User: The target is a PH domain-containing protein from Actinomycetota.

Target sequence: MRPWEPGTPMFTPRKVPTVAIRDKMRANAAHVLQPGENIQAVFGAQTTSQYFALISYWIIIFSNAYRVVVVTDRRILVCRSGRMRMTPVNEVLRELPRNTRIGPPSGLWWRCETLGERLYVHKRFHKDVNAADGVTAS

Starting minibinder: SMYYYFENFQKESDKILSDFKSGKLSKKRAIDLLVHSFYEAIFDYAEYVENTGNGDTEEHDKKVMKLAGLAWKYLIKIYKKIQ

Computed backbone of the complex, before any changes:
């Protein structure tokens, strides 16, 4: 994230200049990697359709789970993440071959069927999916 | 703060509703954008909390849940006006 430009009056609070969410995911993923294994992409996903938010707040709280997908030079890891955050990288739930084509993603929320469970990927992560597929496709 | 992210979501939701009522957006597109904006607010605030907090996972989750509750109530309010 770029710093807020100098000279702009604060009529709305500026976003905090930050380590990107992806950098936190990468740091948190270190413990699931083998020696010499390098992360090529990370992205977040959730297990329930975004449209269940229109039905019940309790589905968001109790039925949804977040995943962090860690794409390395050797494999693809689907990891359990947090309840309300996508930055924790907890246990590896599933490992897939690195040459698995993940996408292409589309729309605002993409229903991913390629990672061993149905996952919904918010548009903010679609570039990460494409980047992972780009490494294997080229 | 939490209120910056909530107010931004409110503004985006109000614009979506206005665009729907004026015919610029179909019902389906308005709903898609509304739900997208809801999760953007939650994810943006979660990132803010991670960057400004002390690493206390329970405290961070609690803060994000408070925003999610506020935003959800507003989400449903606007959704009902689109229905």

Expert: All structures and outcomes here are predictions, with designs judged by computed interface scores rather than measured affinities.

User: The first step changes the binder by L33→F + F38→L + W72→M. What happens?

Expert: L33 grazes target L108, F38 rests against A53 and I60, and W72 meets A53, S56 and Y57. The variant is far inferior by the score. It has no reliable pose, so lost aromatic packing is only a possible cause.

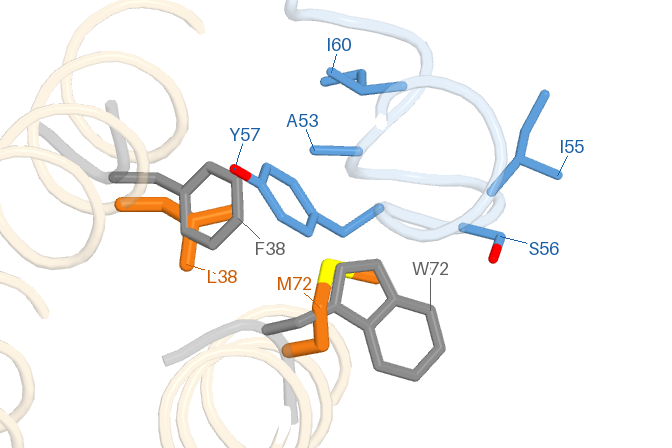
W72→M and F38→L near target A53, Y57 and I60, with old side chains gray, new ones orange and target residues blue. These views use one predicted model apiece and draw its polar contacts as dashes; the text counts only contacts that most of the models share.

User: What about K28→I + D32→Q + F43→N + E47→K?

Expert: K28 has no steady partner, D32 hydrogen-bonds to target Y51, F43 nestles among Y66, M86, W109, H122 and R124, and E47 touches I21. By the score this is far inferior, with no dependable placement. Asparagine may be too small and polar for the phenylalanine's site.

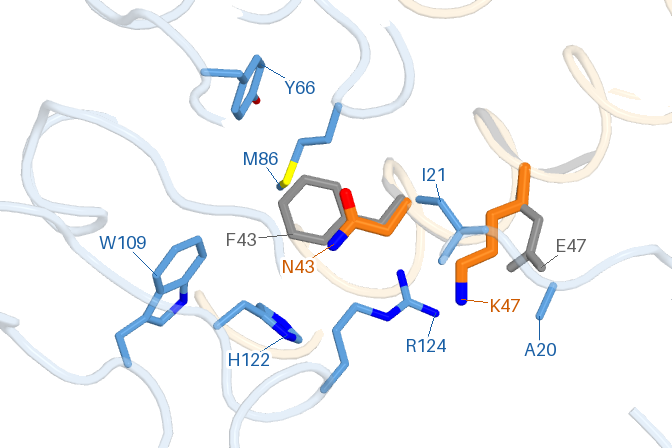
F43→N and E47→K, overlaid on the earlier pose, near target I21, M86 and W109.

User: And Y4→M + D32→L + Y39→K?

Expert: Y4 touches target T12 and P13, D32 bonds to Y51, and Y39 lies against Q50, A53 and W109. This scores as far inferior. The pose is uncertain, but lysine plausibly suits the tyrosine's surroundings poorly.

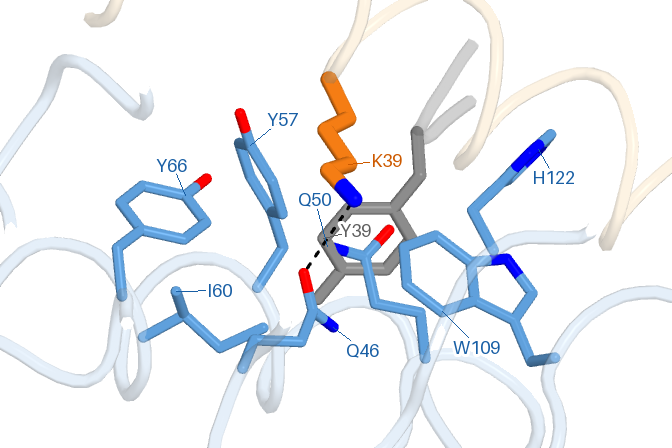
Y39→K near target Q50 and W109.

User: How does V35→I + T57→D + M65→I + W72→Y fare?

Expert: V35 meets target Q50 and L54, T57 skims R85, M65 contacts Y57, I61 and M84, and W72 spans A53, S56 and Y57. The score is about level, so the starting design remains the current lead. Binder D57 gains a salt bridge to target R85, while the other replacements keep their partners, suggesting tolerance for similar side chains.

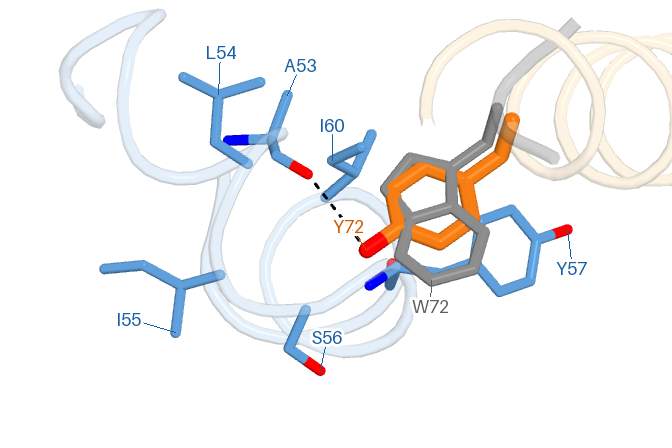
W72→Y near target A53, S56, Y57 and I60.

User: What does E40→T + F43→N + A68→M + L75→Y do?

Expert: E40 pairs with target R124, F43 sits by M86 and W109, A68 brushes Y57 and M84, and L75 touches L54. The result is inferior by the score and cannot be placed confidently. Removing both a ring and a charge near target R124 may contribute.

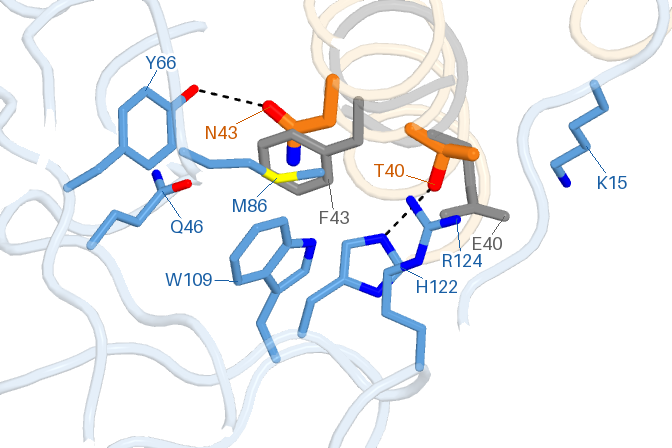
F43→N and E40→T near target W109, H122 and R124.

User: What about E50→D + H60→F + G69→F?

Expert: E50 engages target K24, R85 and T87, H60 grazes R85, and the G69 backbone bonds to Y57. This is superior by the score and becomes the current lead. D50 now forms salt bridges with both target K24 and R85, F60 lies against M84 and R85, and F69 against Y57. Better charge pairing and added nonpolar contact may both help.

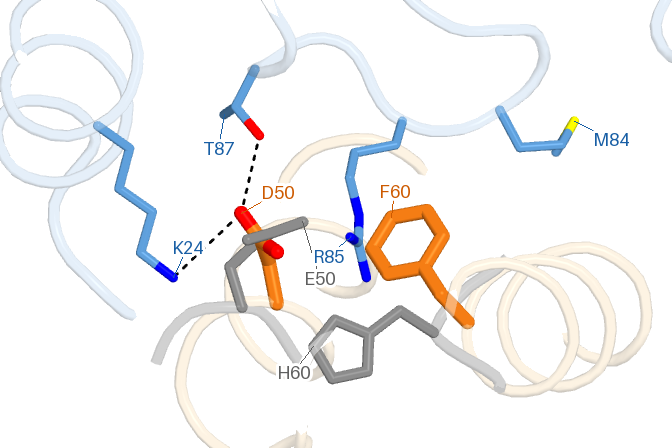
E50→D and H60→F near target K24, M84, R85 and T87.

User: From there, D32→E + E47→K + N51→S + L75→R?

Expert: D32 bonds to target Y51, E47 contacts V16 and I21, N51 bonds to K24, and L75 covers A53 and L54. The score rates this far inferior, and no trustworthy pose emerges. New positive charges may be unwelcome near the target's basic K24 and nonpolar L54.

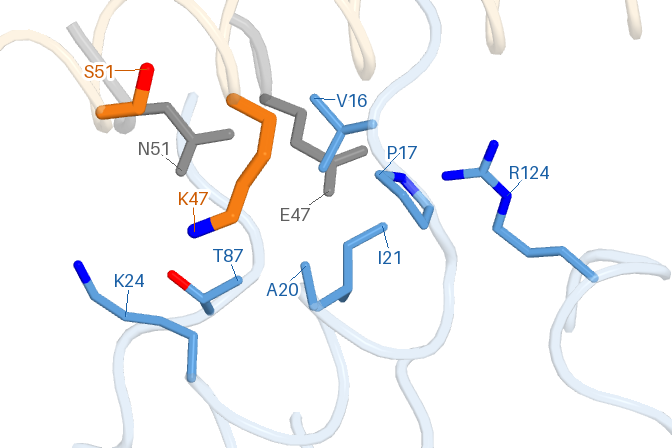
E47→K and N51→S near target V16, I21 and K24.

User: And Y5→N + L33→E + F38→L?

Expert: Y5 bonds to the backbone of target R14, L33 skims L108, and F38 meets A53 and I60. The variant is inferior by the score. N5 loses that bond, E33 has no steady partner, and L38 hardly reaches target A53, so thinner contact is a likely cause.

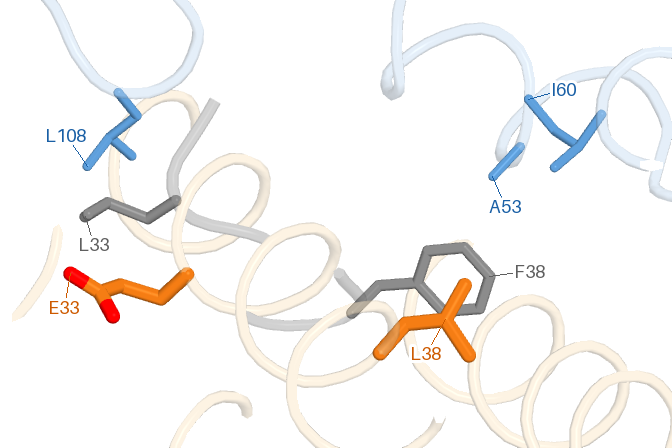
F38→L and L33→E near target A53, I60 and L108.

User: What follows from V35→A + Y39→R + D44→P?

Expert: V35 touches target Q50 and L54, Y39 meets Q50, A53 and W109, and D44 pairs with K15 and R124. It scores as far inferior, with the pose unresolved. Proline may distort the binder's second helix while also removing its salt bridges there.

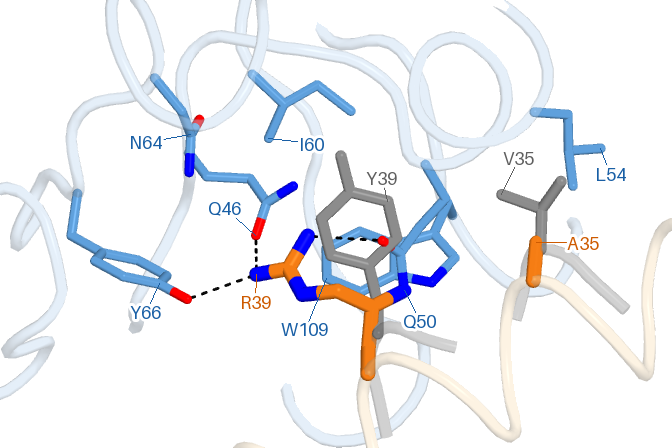
Y39→R and V35→A near target Q50, L54 and W109.

User: How about H36→D + Y39→W + E47→Y?

Expert: H36 contacts target L108 and H122, Y39 meets Q50, A53 and W109, and E47 touches V16 and I21. Superior by the score, this becomes the current lead. D36 keeps a hydrogen bond to target H122. W39 adds target Q46, I60 and a bond to the Q50 backbone, while Y47 extends to target W4, P6, A20 and K24. The larger aromatics probably fill the surface better, though neither is tested alone.

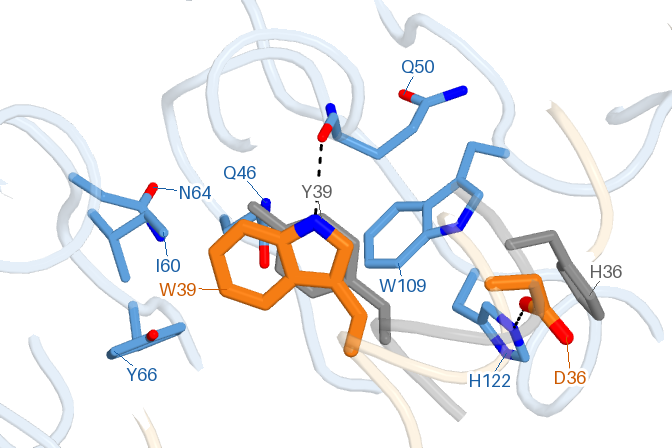
Y39→W and H36→D near target Q46, Q50, I60, W109 and H122.

User: Next, E40→L + F69→M + W72→N + Y79→M?

Expert: E40 touches target H122, F69 and W72 lean on Y57, W72 also bonds to A53, and Y79 meets L54. By the score, the variant is far inferior. M69 and M79 lose steady contact, L40 only grazes target R124, and N72 bonds to the backbone of L54 and I55. Those bonds apparently cannot replace the aromatic packing.

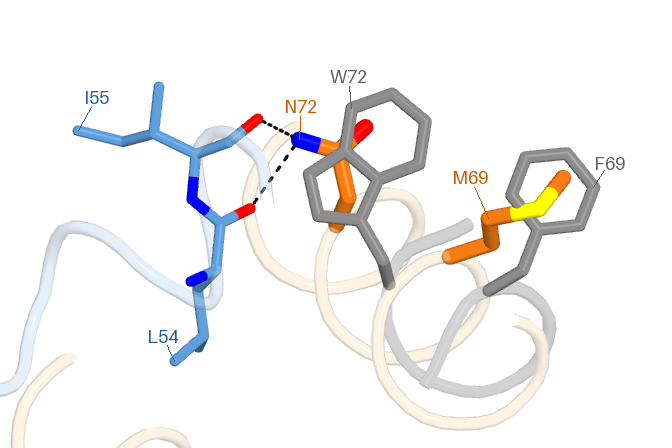
W72→N and F69→M near target L54 and I55, with the old binder overlaid on the new pose.

User: What about F9→V + V35→S + A46→K?

Expert: F9 has no steady target partner, V35 meets target Q50 and L54, and A46 touches M86. This is far inferior by the score. K46 gains a bond to target Y66, but S35 retains little contact. Lysine may crowd its site, and V9, still off the interface, might weaken the binder's fold.

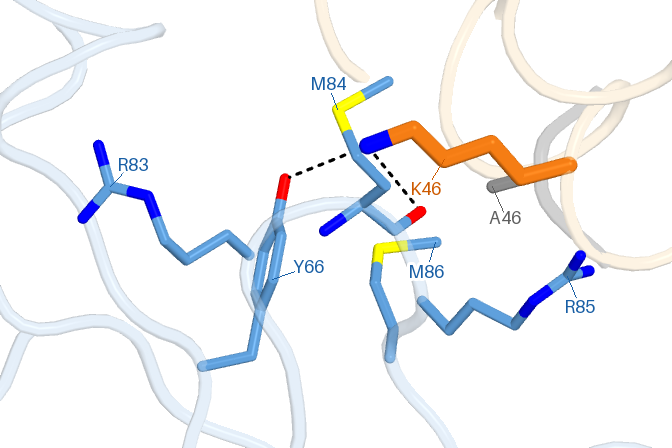
A46→K near target Y66, M84 and M86.

User: And D36→H + S37→A + W39→Y?

Expert: D36 bonds to target H122, S37 lacks a steady partner, and W39 spans Q46, Q50, A53, I60 and W109. The score marks this far inferior. H36 keeps the bond and A37 stays clear, but Y39 holds only target Q50 and W109, making the smaller ring a likely contributor.

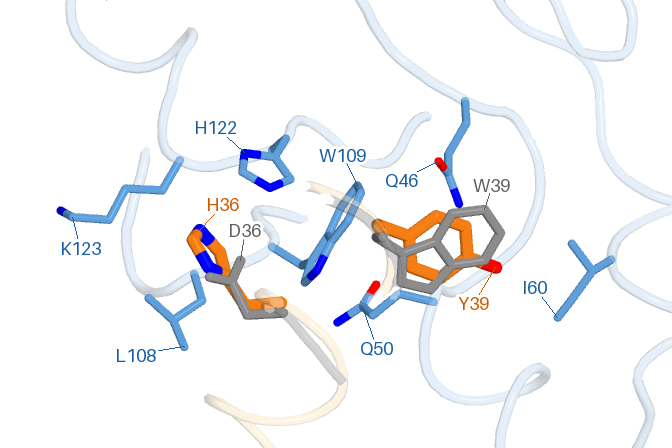
W39→Y and D36→H near target Q50, W109 and H122.

User: How does Y5→W + R29→K + F69→Y do?

Expert: Y5 brushes target P13 and R14, R29 skims L108, and F69 rests on Y57. The score is essentially unchanged, and the current lead stays. W5 and K29 make no steady contact, while Y69 still meets target Y57, suggesting either ring serves there.

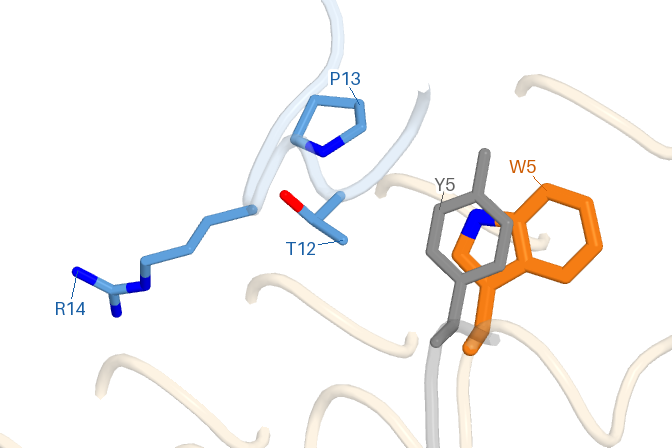
Y5→W near target T12, P13 and R14.

User: What of E7→D + S37→A + T57→D + A71→L?

Expert: Only T57 has a steady partner, target R85. The variant is superior by the score and becomes the current lead. D57 forms a salt bridge with target R85, and binder D36 gains one with target K123. Charge pairing may help, but T57→D also appears in the level fourth step, and the other changes could act indirectly through the binder's helices.

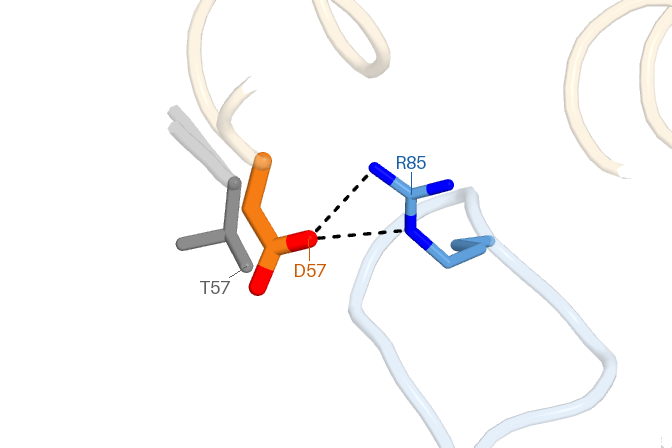
T57→D beside target R85.

User: Then W39→Y + D50→E + F60→H + F69→G?

Expert: W39 fills the site around target Q50 and W109, D50 pairs with K24 and R85, F60 covers M84 and R85, and F69 meets Y57. These reversions are far inferior by the score. H60 gains a bond to the target M84 backbone, but Y39 loses Q46 and I60, E50 loses the salt bridges, and G69 scarcely reaches Y57. The losses probably add up.

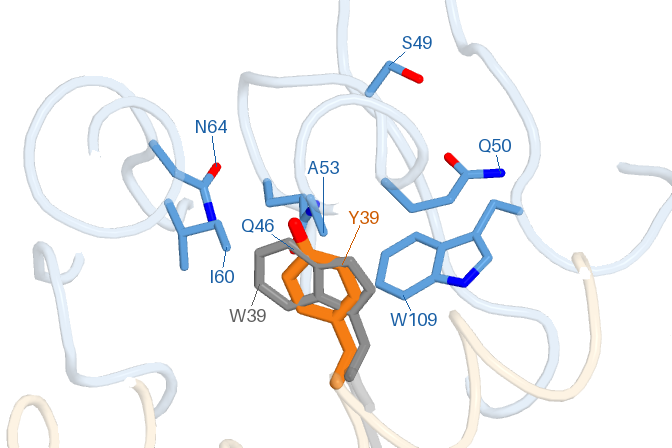
W39→Y near target Q46, Q50, I60 and W109.

User: What about L33→W + W39→L + D61→Y?

Expert: L33 grazes target L108, W39 occupies its site around Q50, and D61 contacts R83 and M84. This scores as far inferior. W33 finds no steady partner, Y61 meets target I61, R83 and M84, and L39 gives up Q46, A53 and the Q50 backbone bond. As with tyrosine, a smaller side chain seems to fill this site less well.

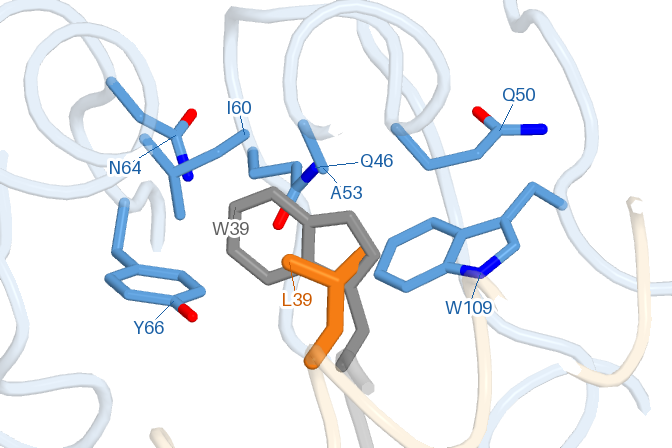
W39→L near target Q46, Q50, A53 and W109.

User: And F43→I + F60→W + M65→S?

Expert: F43 contacts target M86, W109, H122 and R124, F60 covers M84 and R85, and M65 lies against I61 and M84. By the score it is far inferior. I43 keeps only target M86, W60 only R85, and S65 only a backbone bond to Y57. Reduced nonpolar packing is the likely reason.

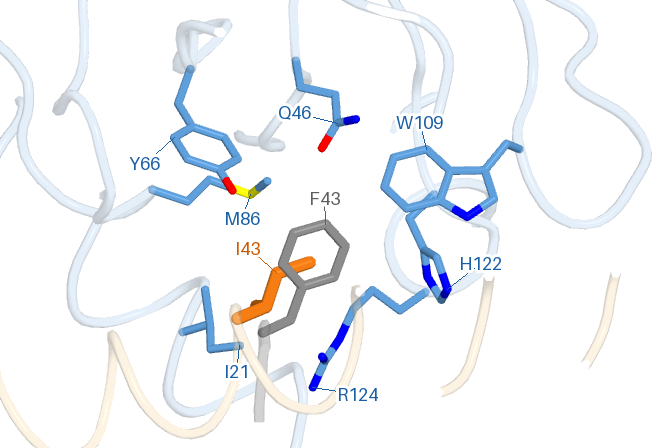
F43→I near target M86, W109, H122 and R124.

User: Which design is best overall, and what does this target want?

Expert: The best carries E50→D + H60→F + G69→F, then H36→D + Y39→W + E47→Y, then E7→D + S37→A + T57→D + A71→L. It is far superior to the start by the score, with a confidently predicted interface.

Final sequence: SMYYYFDNFQKESDKILSDFKSGKLSKKRAIDLLVDAFWEAIFDYAYYVDNTGNGDDEEFDKKVMKLAFLLWKYLIKIYKKIQ

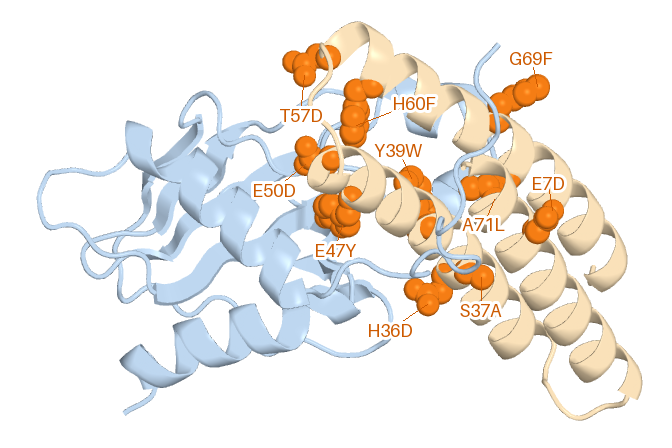
The final complex, with the target pale blue, the binder pale orange and side chains that differ from the start as orange spheres.

The predictions favor an aromatic face on the binder's second helix: F38 against target A53 and I60, W39 by Q46, Q50 and W109, F43 by M86, W109 and H122, and Y47 by V16 and I21. On the third helix, they favor bulky, largely nonpolar side chains: F60 and M65 around target M84, F69 and W72 on Y57, and L75 and Y79 on L54.

Around that core, they favor acids facing the target's basic residues: binder D36, E40 and D44 near target K15, K123 and R124, and binder D50 and D57 at target R85, with D50 also reaching K24.

They disfavor variants that shrink the central aromatics, put positive charges at binder positions 39, 46, 47 or 75, or place proline in the second helix. Because the changes always come in groups, each single-position preference remains an inference.